Recognizing a Cryobacterium ornithine cyclodeaminase family protein

An exposed β-strand poses a double problem for a binder: its backbone needs hydrogen-bond partners in register, while the nonpolar side chains around it need a cover of matching shape. The target here, an ornithine cyclodeaminase family protein from Cryobacterium, presents such a strand among helices and loops. All structures and effects described are predictions, with no binding measurements behind them.

Target sequence: MPIPIGGFRIRQSGQAAHVGTAADVRDAQLIVCATTARTPLFDGALVPVDSCTLAVGSHEPDARELPSVLLARAQIVVEDPSVALRERGDVLIPIVEGVIDAGSLVPLRSIVTGETAVDLGRPRAFTSSGMSWEDLVVATAVFRARP

Starting binder: GPPAKALAKRIKAAAKAGREAYEVVREEFGDDDEPDEEAEAQRQKVFAKILAAAELLFPDTKKPPKFFFVLDAPPDEDDPDGPSKRYLPFDLEP

This is the structural model for those sequences.
Amino acid sequence: MPIPIGGFRIRQSGQAAHVGTAADVRDAQLIVCATTARTPLFDGALVPVDSCTLAVGSHEPDARELPSVLLARAQIVVEDPSVALRERGDVLIPIVEGVIDAGSLVPLRSIVTGETAVDLGRPRAFTSSGMSWEDLVVATAVFRARP
Amino acid sequence: GPPAKALAKRIKAAAKAGREAYEVVREEFGDDDEPDEEAEAQRQKVFAKILAAAELLFPDTKKPPKFFFVLDAPPDEDDPDGPSKRYLPFDLEP
Repeated sequence: MPIPIGGFRIRQSGQAAHVGTAADVRDAQLIVCATTARTPLFDGALVPVDSCTLAVGSHEPDARELPSVLLARAQIVVEDPSVALRERGDVLIPIVEGVIDAGSLVPLRSIVTGETAVDLGRPRAFTSSGMSWEDLVVATAVFRARP
Repeated sequence: GPPAKALAKRIKAAAKAGREAYEVVREEFGDDDEPDEEAEAQRQKVFAKILAAAELLFPDTKKPPKFFFVLDAPPDEDDPDGPSKRYLPFDLEP
């Protein structure tokens, strides 16, 4: 049975992260990008199929953290596609390049409700807008509890 | 129903883990002669969002997953041409 991510602990007290390089992404399963980057942070071809990338940094239409090769390979999740298509360079830039289209975006709500399955055959890529998605998940759970 | 409530509980637990993860990596954000409570609160919310999303999007965690953080590098007055990003692999433990 899978162990929830909340059941693991990050090491404390001088045993936290060590300095690596962009190429170390090839060994990662949970990839967190929280930067002010305007251009991609790593080579998207190196991202493992068995991984989930969570980009929360850049918020402008012409700035991105994530490379187009990753977006072409990934199941792409956003809180709200209409907001992402207005604000997120992570998806807008690959759309302008013709690598993906607006229909490629999976709303987070669809994952929560089970309408869309998580695709374990591809890397997942979540590029976040400013919406409080935790509140969305709780609200969805309350809605689905109604008969 | 019961599946939706169980999912909400797992999401809240993952969000809590995300706030704790922020506490571990906090110094890597290049802080701070100045207390900036708003920036700290926002970073905690961001990390809660990160781990909560991971709970949904990376469900097969039979063993501790390998993390990889990419953060802005703090300014370094002694090396102004130094790296602008930090690439930080690290492990969880059970």

This 94-residue minibinder pairs its first strand with target residues L30 to A34 and lays its second helix across target L54, V56 and F126. Each candidate carries two binder mutations, so their separate roles are inferences. It is compared with the reference, the best design so far.

The first candidate combines A15E and T61E, and predicted affinity falls. Position 15, in the first helix, has no steady contact either way. Loop residue T61 makes a backbone hydrogen bond with target I3, which the glutamate lacks. The binder also shifts, suggesting that this loop helps to position it.

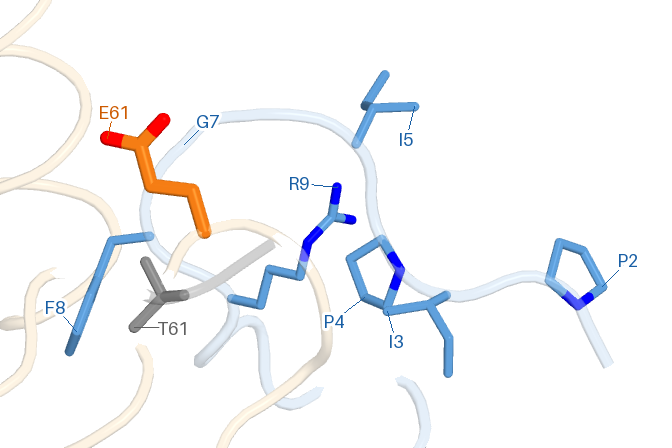
T61E beside target P2 to I5 and G7 to R9, with the old side chain gray, the new one orange and target residues blue. The close-ups each come from a single predicted structure, whose polar contacts are dashed; some don't hold up in repeat predictions, and the text doesn't count them.

With F68L and Y87F, predicted affinity holds about level, and the reference stays. In the first strand, L68 keeps its backbone pairing and touches target D24 and V25, but no longer A28 or I31. In the second, F87 lacks the hydroxyl and loses its hydrogen bond to target L41. New first-helix contacts may compensate.

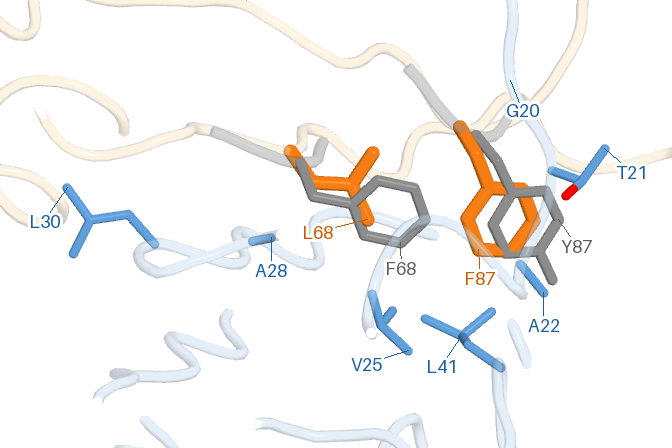
F68L and Y87F with target G20, T21, A22, V25, A28, L30 and L41.

A54L with K66W is predicted to impair binding. The second-helix alanine rests against target L54, whereas leucine meets target L30 instead. W66 keeps the first strand's hydrogen bonds and adds packing on target Q29. The binder moves and its I50 leaves target V56, perhaps because the added bulk fits poorly.

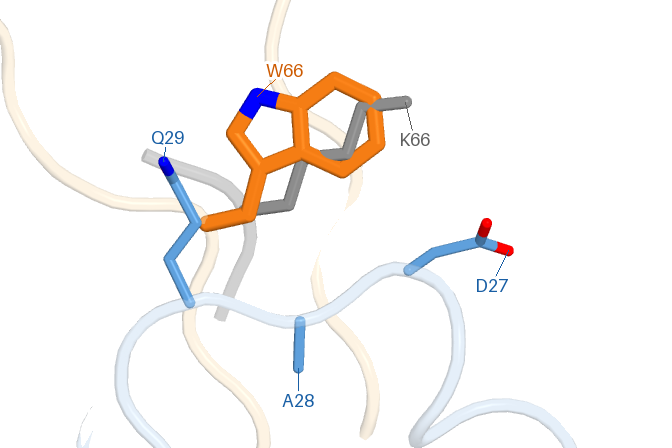
K66W near target D27, A28 and Q29.

Predicted affinity falls sharply with V70F and P89K. In the first strand, V70 lies against target C33, T35 and L41; phenylalanine leaves T35 and reaches A22, V25, I31 and F42. In the second, K89 exchanges target G20 for D24 without forming a salt bridge. The binder shifts and its F68 loses packing, so the ring may be crowding a neighbor.

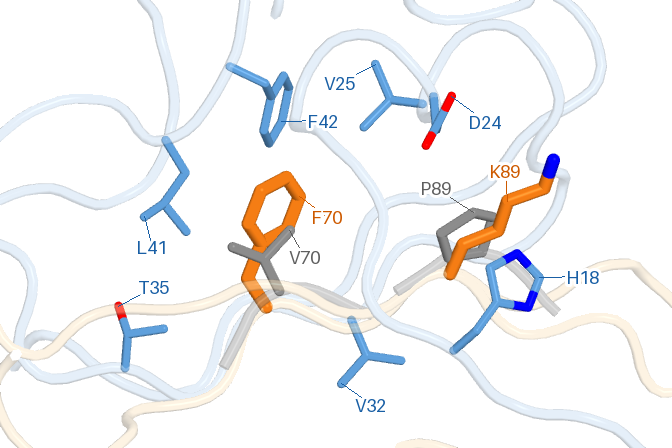
V70F and P89K among target H18, D24, V25, V32, T35, L41 and F42.

F67M with F68L is predicted to improve binding, and this candidate becomes the reference. M67 stays on target L30 but leaves I10, which binder F69 now touches. L68 again keeps its backbone pairing and its contact with target D24 and V25. The binder's tail gains a backbone hydrogen bond and a salt bridge to target R11. Since F68L also appeared in a neutral pair, the flexible methionine may matter, though it is never tested alone.

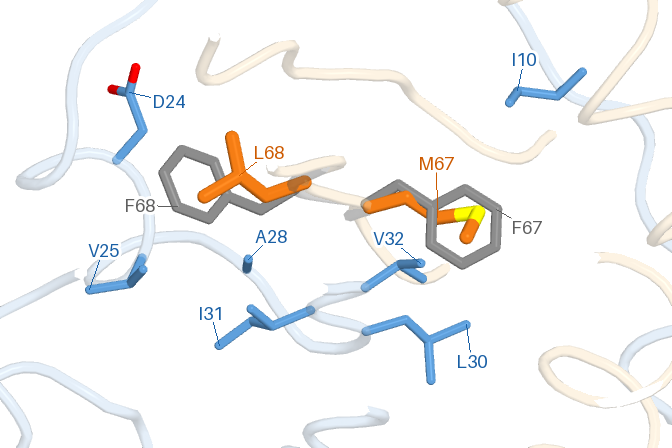
F67M and F68L against target I10, D24, V25, A28 and L30 to V32.

When F29Y accompanies K49G, predicted affinity falls. The first-helix ring moves from target A17 and H18 to G14. In the second helix, K49 forms a salt bridge with target E79 and hydrogen bonds to S128 and the M131 backbone. Glycine can supply none of these and tends to destabilize helices, a plausible reason for the loss and the altered placement.

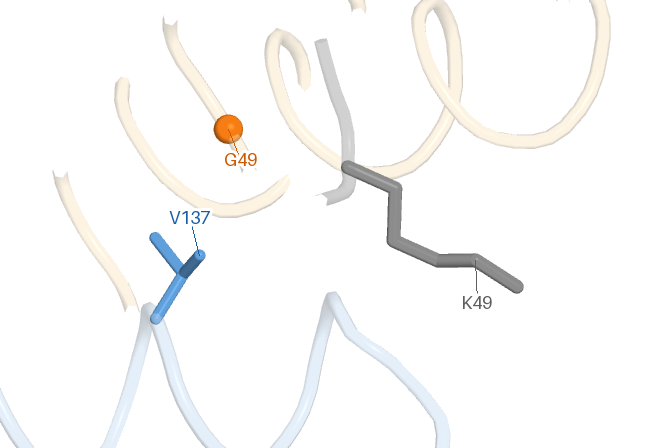
K49G near target V137, with the old binder laid onto the new pose.

The next candidate carries K66R and F69L, and predicted affinity rises, making it the reference. R66 preserves the hydrogen bonds to target Q29 and L30 and extends to D27, by packing rather than a salt bridge. L69 gives up target I10 but retains V32. Binder E55 also gains a hydrogen bond to the target G6 backbone. A smaller side chain on the strand may let the surrounding parts settle.

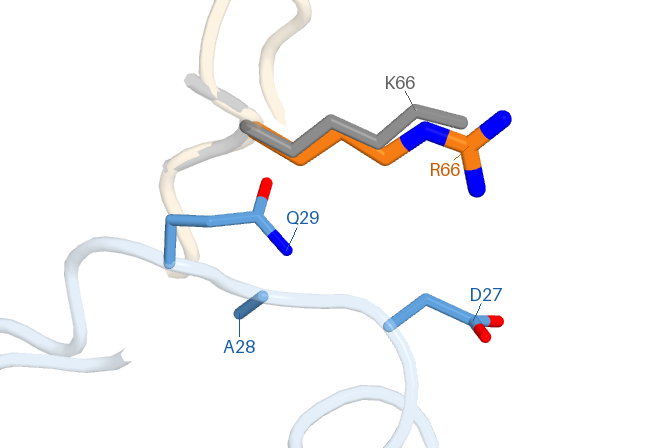
K66R alongside target D27, A28 and Q29.

A54I and F90W are predicted to impair binding severely. I54 adds target I5 and L30 to the alanine's contact with target L54, while W90, in the second strand, loses the phenylalanine's hold on target I10. The binder shifts and its first helix sheds contacts. Both larger residues tried at position 54 accompany displacement, hinting at limited room.

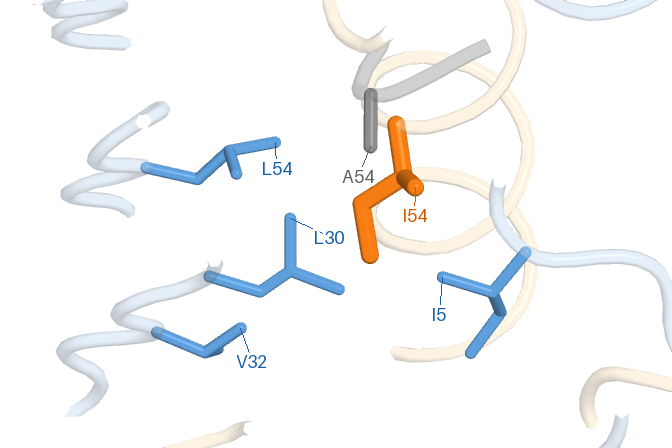
A54I among target I5, L30, V32 and L54.

F58L paired with P89A brings a steep fall in predicted affinity. In the loop after the second helix, L58 retains target Q29, L30 and S51 but no longer reaches I5. A89 gains a backbone hydrogen bond with target H18, where proline had only a glancing contact. The lost ring, lost proline rigidity or a broken salt bridge from binder E20 to target R9 may outweigh that gain.

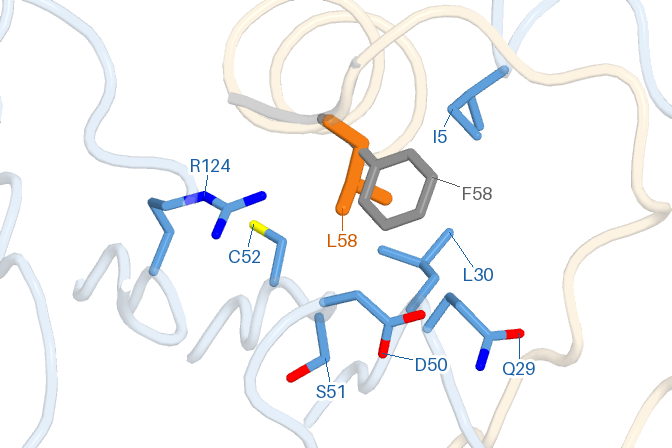
F58L with target I5, Q29, L30, D50 to C52 and R124.

Predicted affinity falls with A13R and K85Y. Position 13, in the first helix, only grazes target G6 as either residue. In the second strand, tyrosine covers the same target T35, A37 and L41 as lysine. These contacts do not explain the decline, although binder L56 loses target V112 elsewhere.

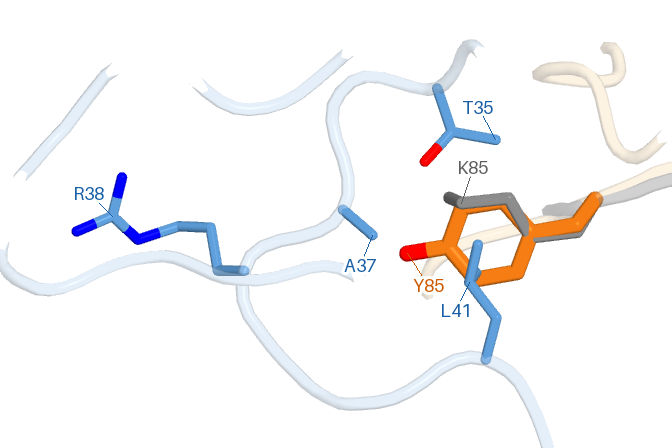
K85Y beside target T35, A37, R38 and L41.

V46M and L56T, both in the second helix, are predicted to impair binding greatly. M46 keeps target V56 and adds A34. Binder L56 covers a nonpolar patch of target L108, V112 and L136, which the shorter, polar threonine scarcely reaches. Uncovering that patch is the likelier cost.

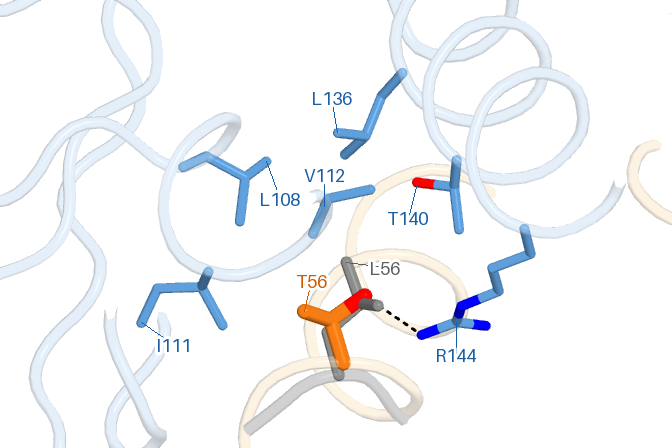
L56T facing target L108, I111, V112, L136, T140 and R144.

For A48V with K85M, predicted affinity falls a long way. The second-helix alanine touches target W133, whereas valine, whose branching suits helices less well, makes no steady contact. M85 keeps the lysine's partners, target T35, A37 and L41, but lacks its charge. These local changes explain the size of the effect poorly.

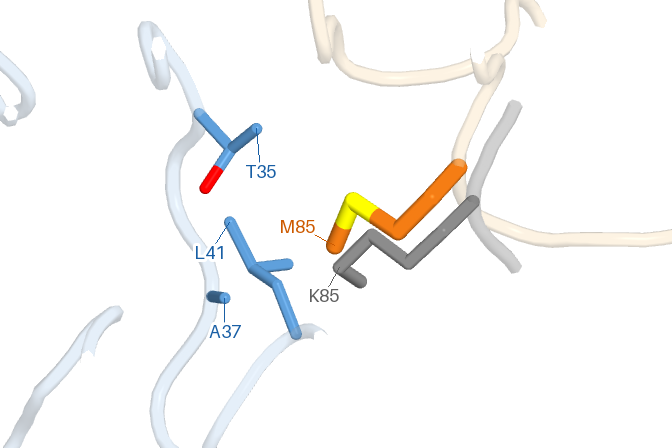
K85M beside target T35, A37 and L41.

I11T together with L71Y causes a large fall in predicted affinity. In the first helix, I11 lies on target L136 and V137; threonine leaves this nonpolar pair for W133. First-strand position 71 just brushes target A34 and T35 in both forms. Binder R10 also approaches the like charge of target R144, suggesting a less favorable seat for the helix.

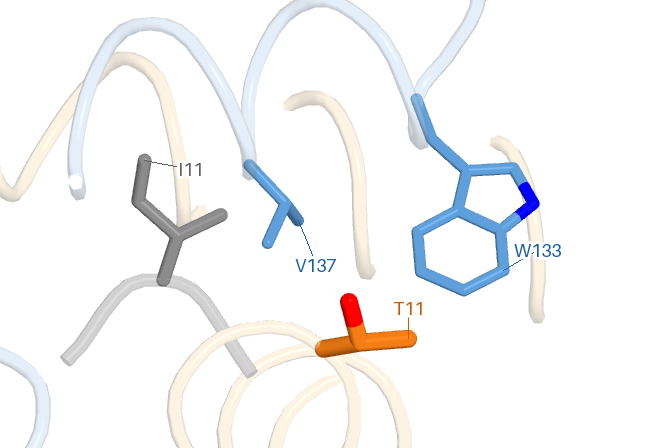
I11T near target W133 and V137, with the old binder laid onto the new pose.

A14I with L68S is predicted to impair binding markedly. First-helix position 14 goes from skimming target G6 to touching W133, while binder I11 loses target L136. S68 preserves the backbone pairing but abandons target D24 and V25, which both phenylalanine and leucine cover. Pairing alone appears insufficient here.

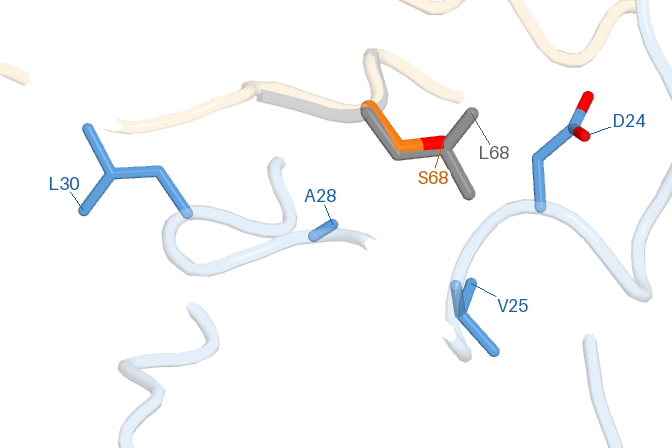
L68S opposite target D24, V25, A28 and L30.

With A13K and L92E, predicted affinity falls heavily. K13 loses the alanine's faint contact with target G6. In the tail, L92 lies against target F8 and I10, whereas glutamate only skims G14 and Q15, and the binder shifts. A carboxylate is costly to bury, which probably explains its departure.

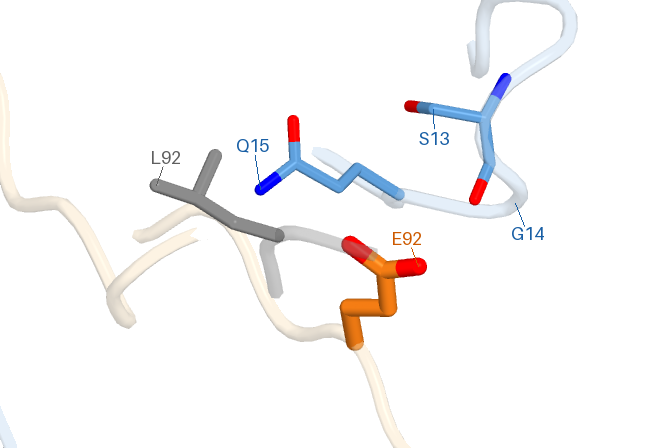
L92E near target S13, G14 and Q15, with the old binder laid onto the new pose.

L7V and E20K, both in the first helix, are predicted to impair binding substantially. Valine still touches target T140, as leucine does. E20 packs against target R9 and forms a salt bridge with it, while K20 has no steady contact. Charge reversal beside the arginine is the more evident explanation.

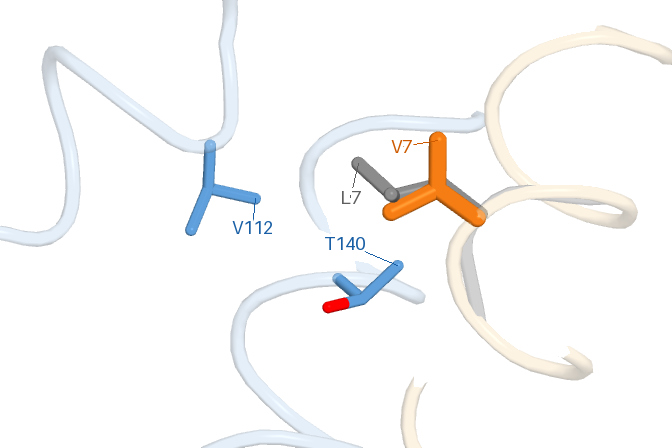
L7V with target V112 and T140.

The best design carries K66R, F67M, F68L and F69L. Its predicted affinity is far above that of the start, and its interface is modelled with confidence.

Final binder: GPPAKALAKRIKAAAKAGREAYEVVREEFGDDDEPDEEAEAQRQKVFAKILAAAELLFPDTKKPPRMLLVLDAPPDEDDPDGPSKRYLPFDLEP

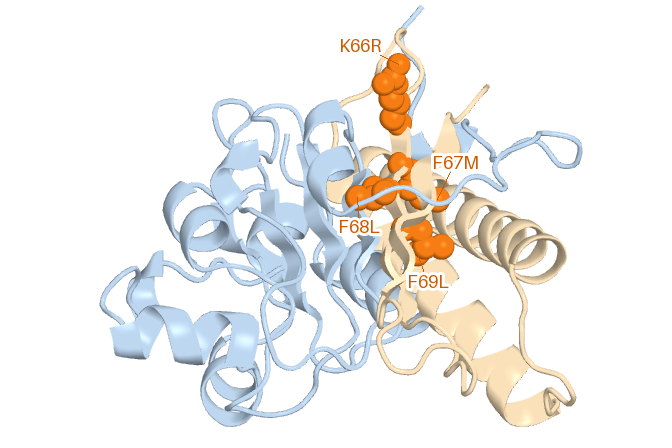
The final complex, with the target pale blue, the binder pale orange and side chains that differ from the start as orange spheres.

For this target, the predictions favor a binder strand paired with target L30 to A34, with arginine at 66, nonaromatic hydrophobic side chains at 67 to 69 and a compact valine at 70. Around it, they favor nonpolar cover: binder I11 and L56 on the target helices, F58 by target I5 and L30, and F90 and L92 by target I10. Binder I50 and L57 pack on the target's sheet, though neither is varied. Charges are favored where they have partners, with binder K49 at target E79 and binder E20 at target R9.

Because the mutations come in pairs, the cautions are provisional. The predictions disfavor added bulk at binder positions 48, 54 and 70, polar replacements at 11, 56, 68 and 92, glutamate at 61, and removal or reversal of the paired charges.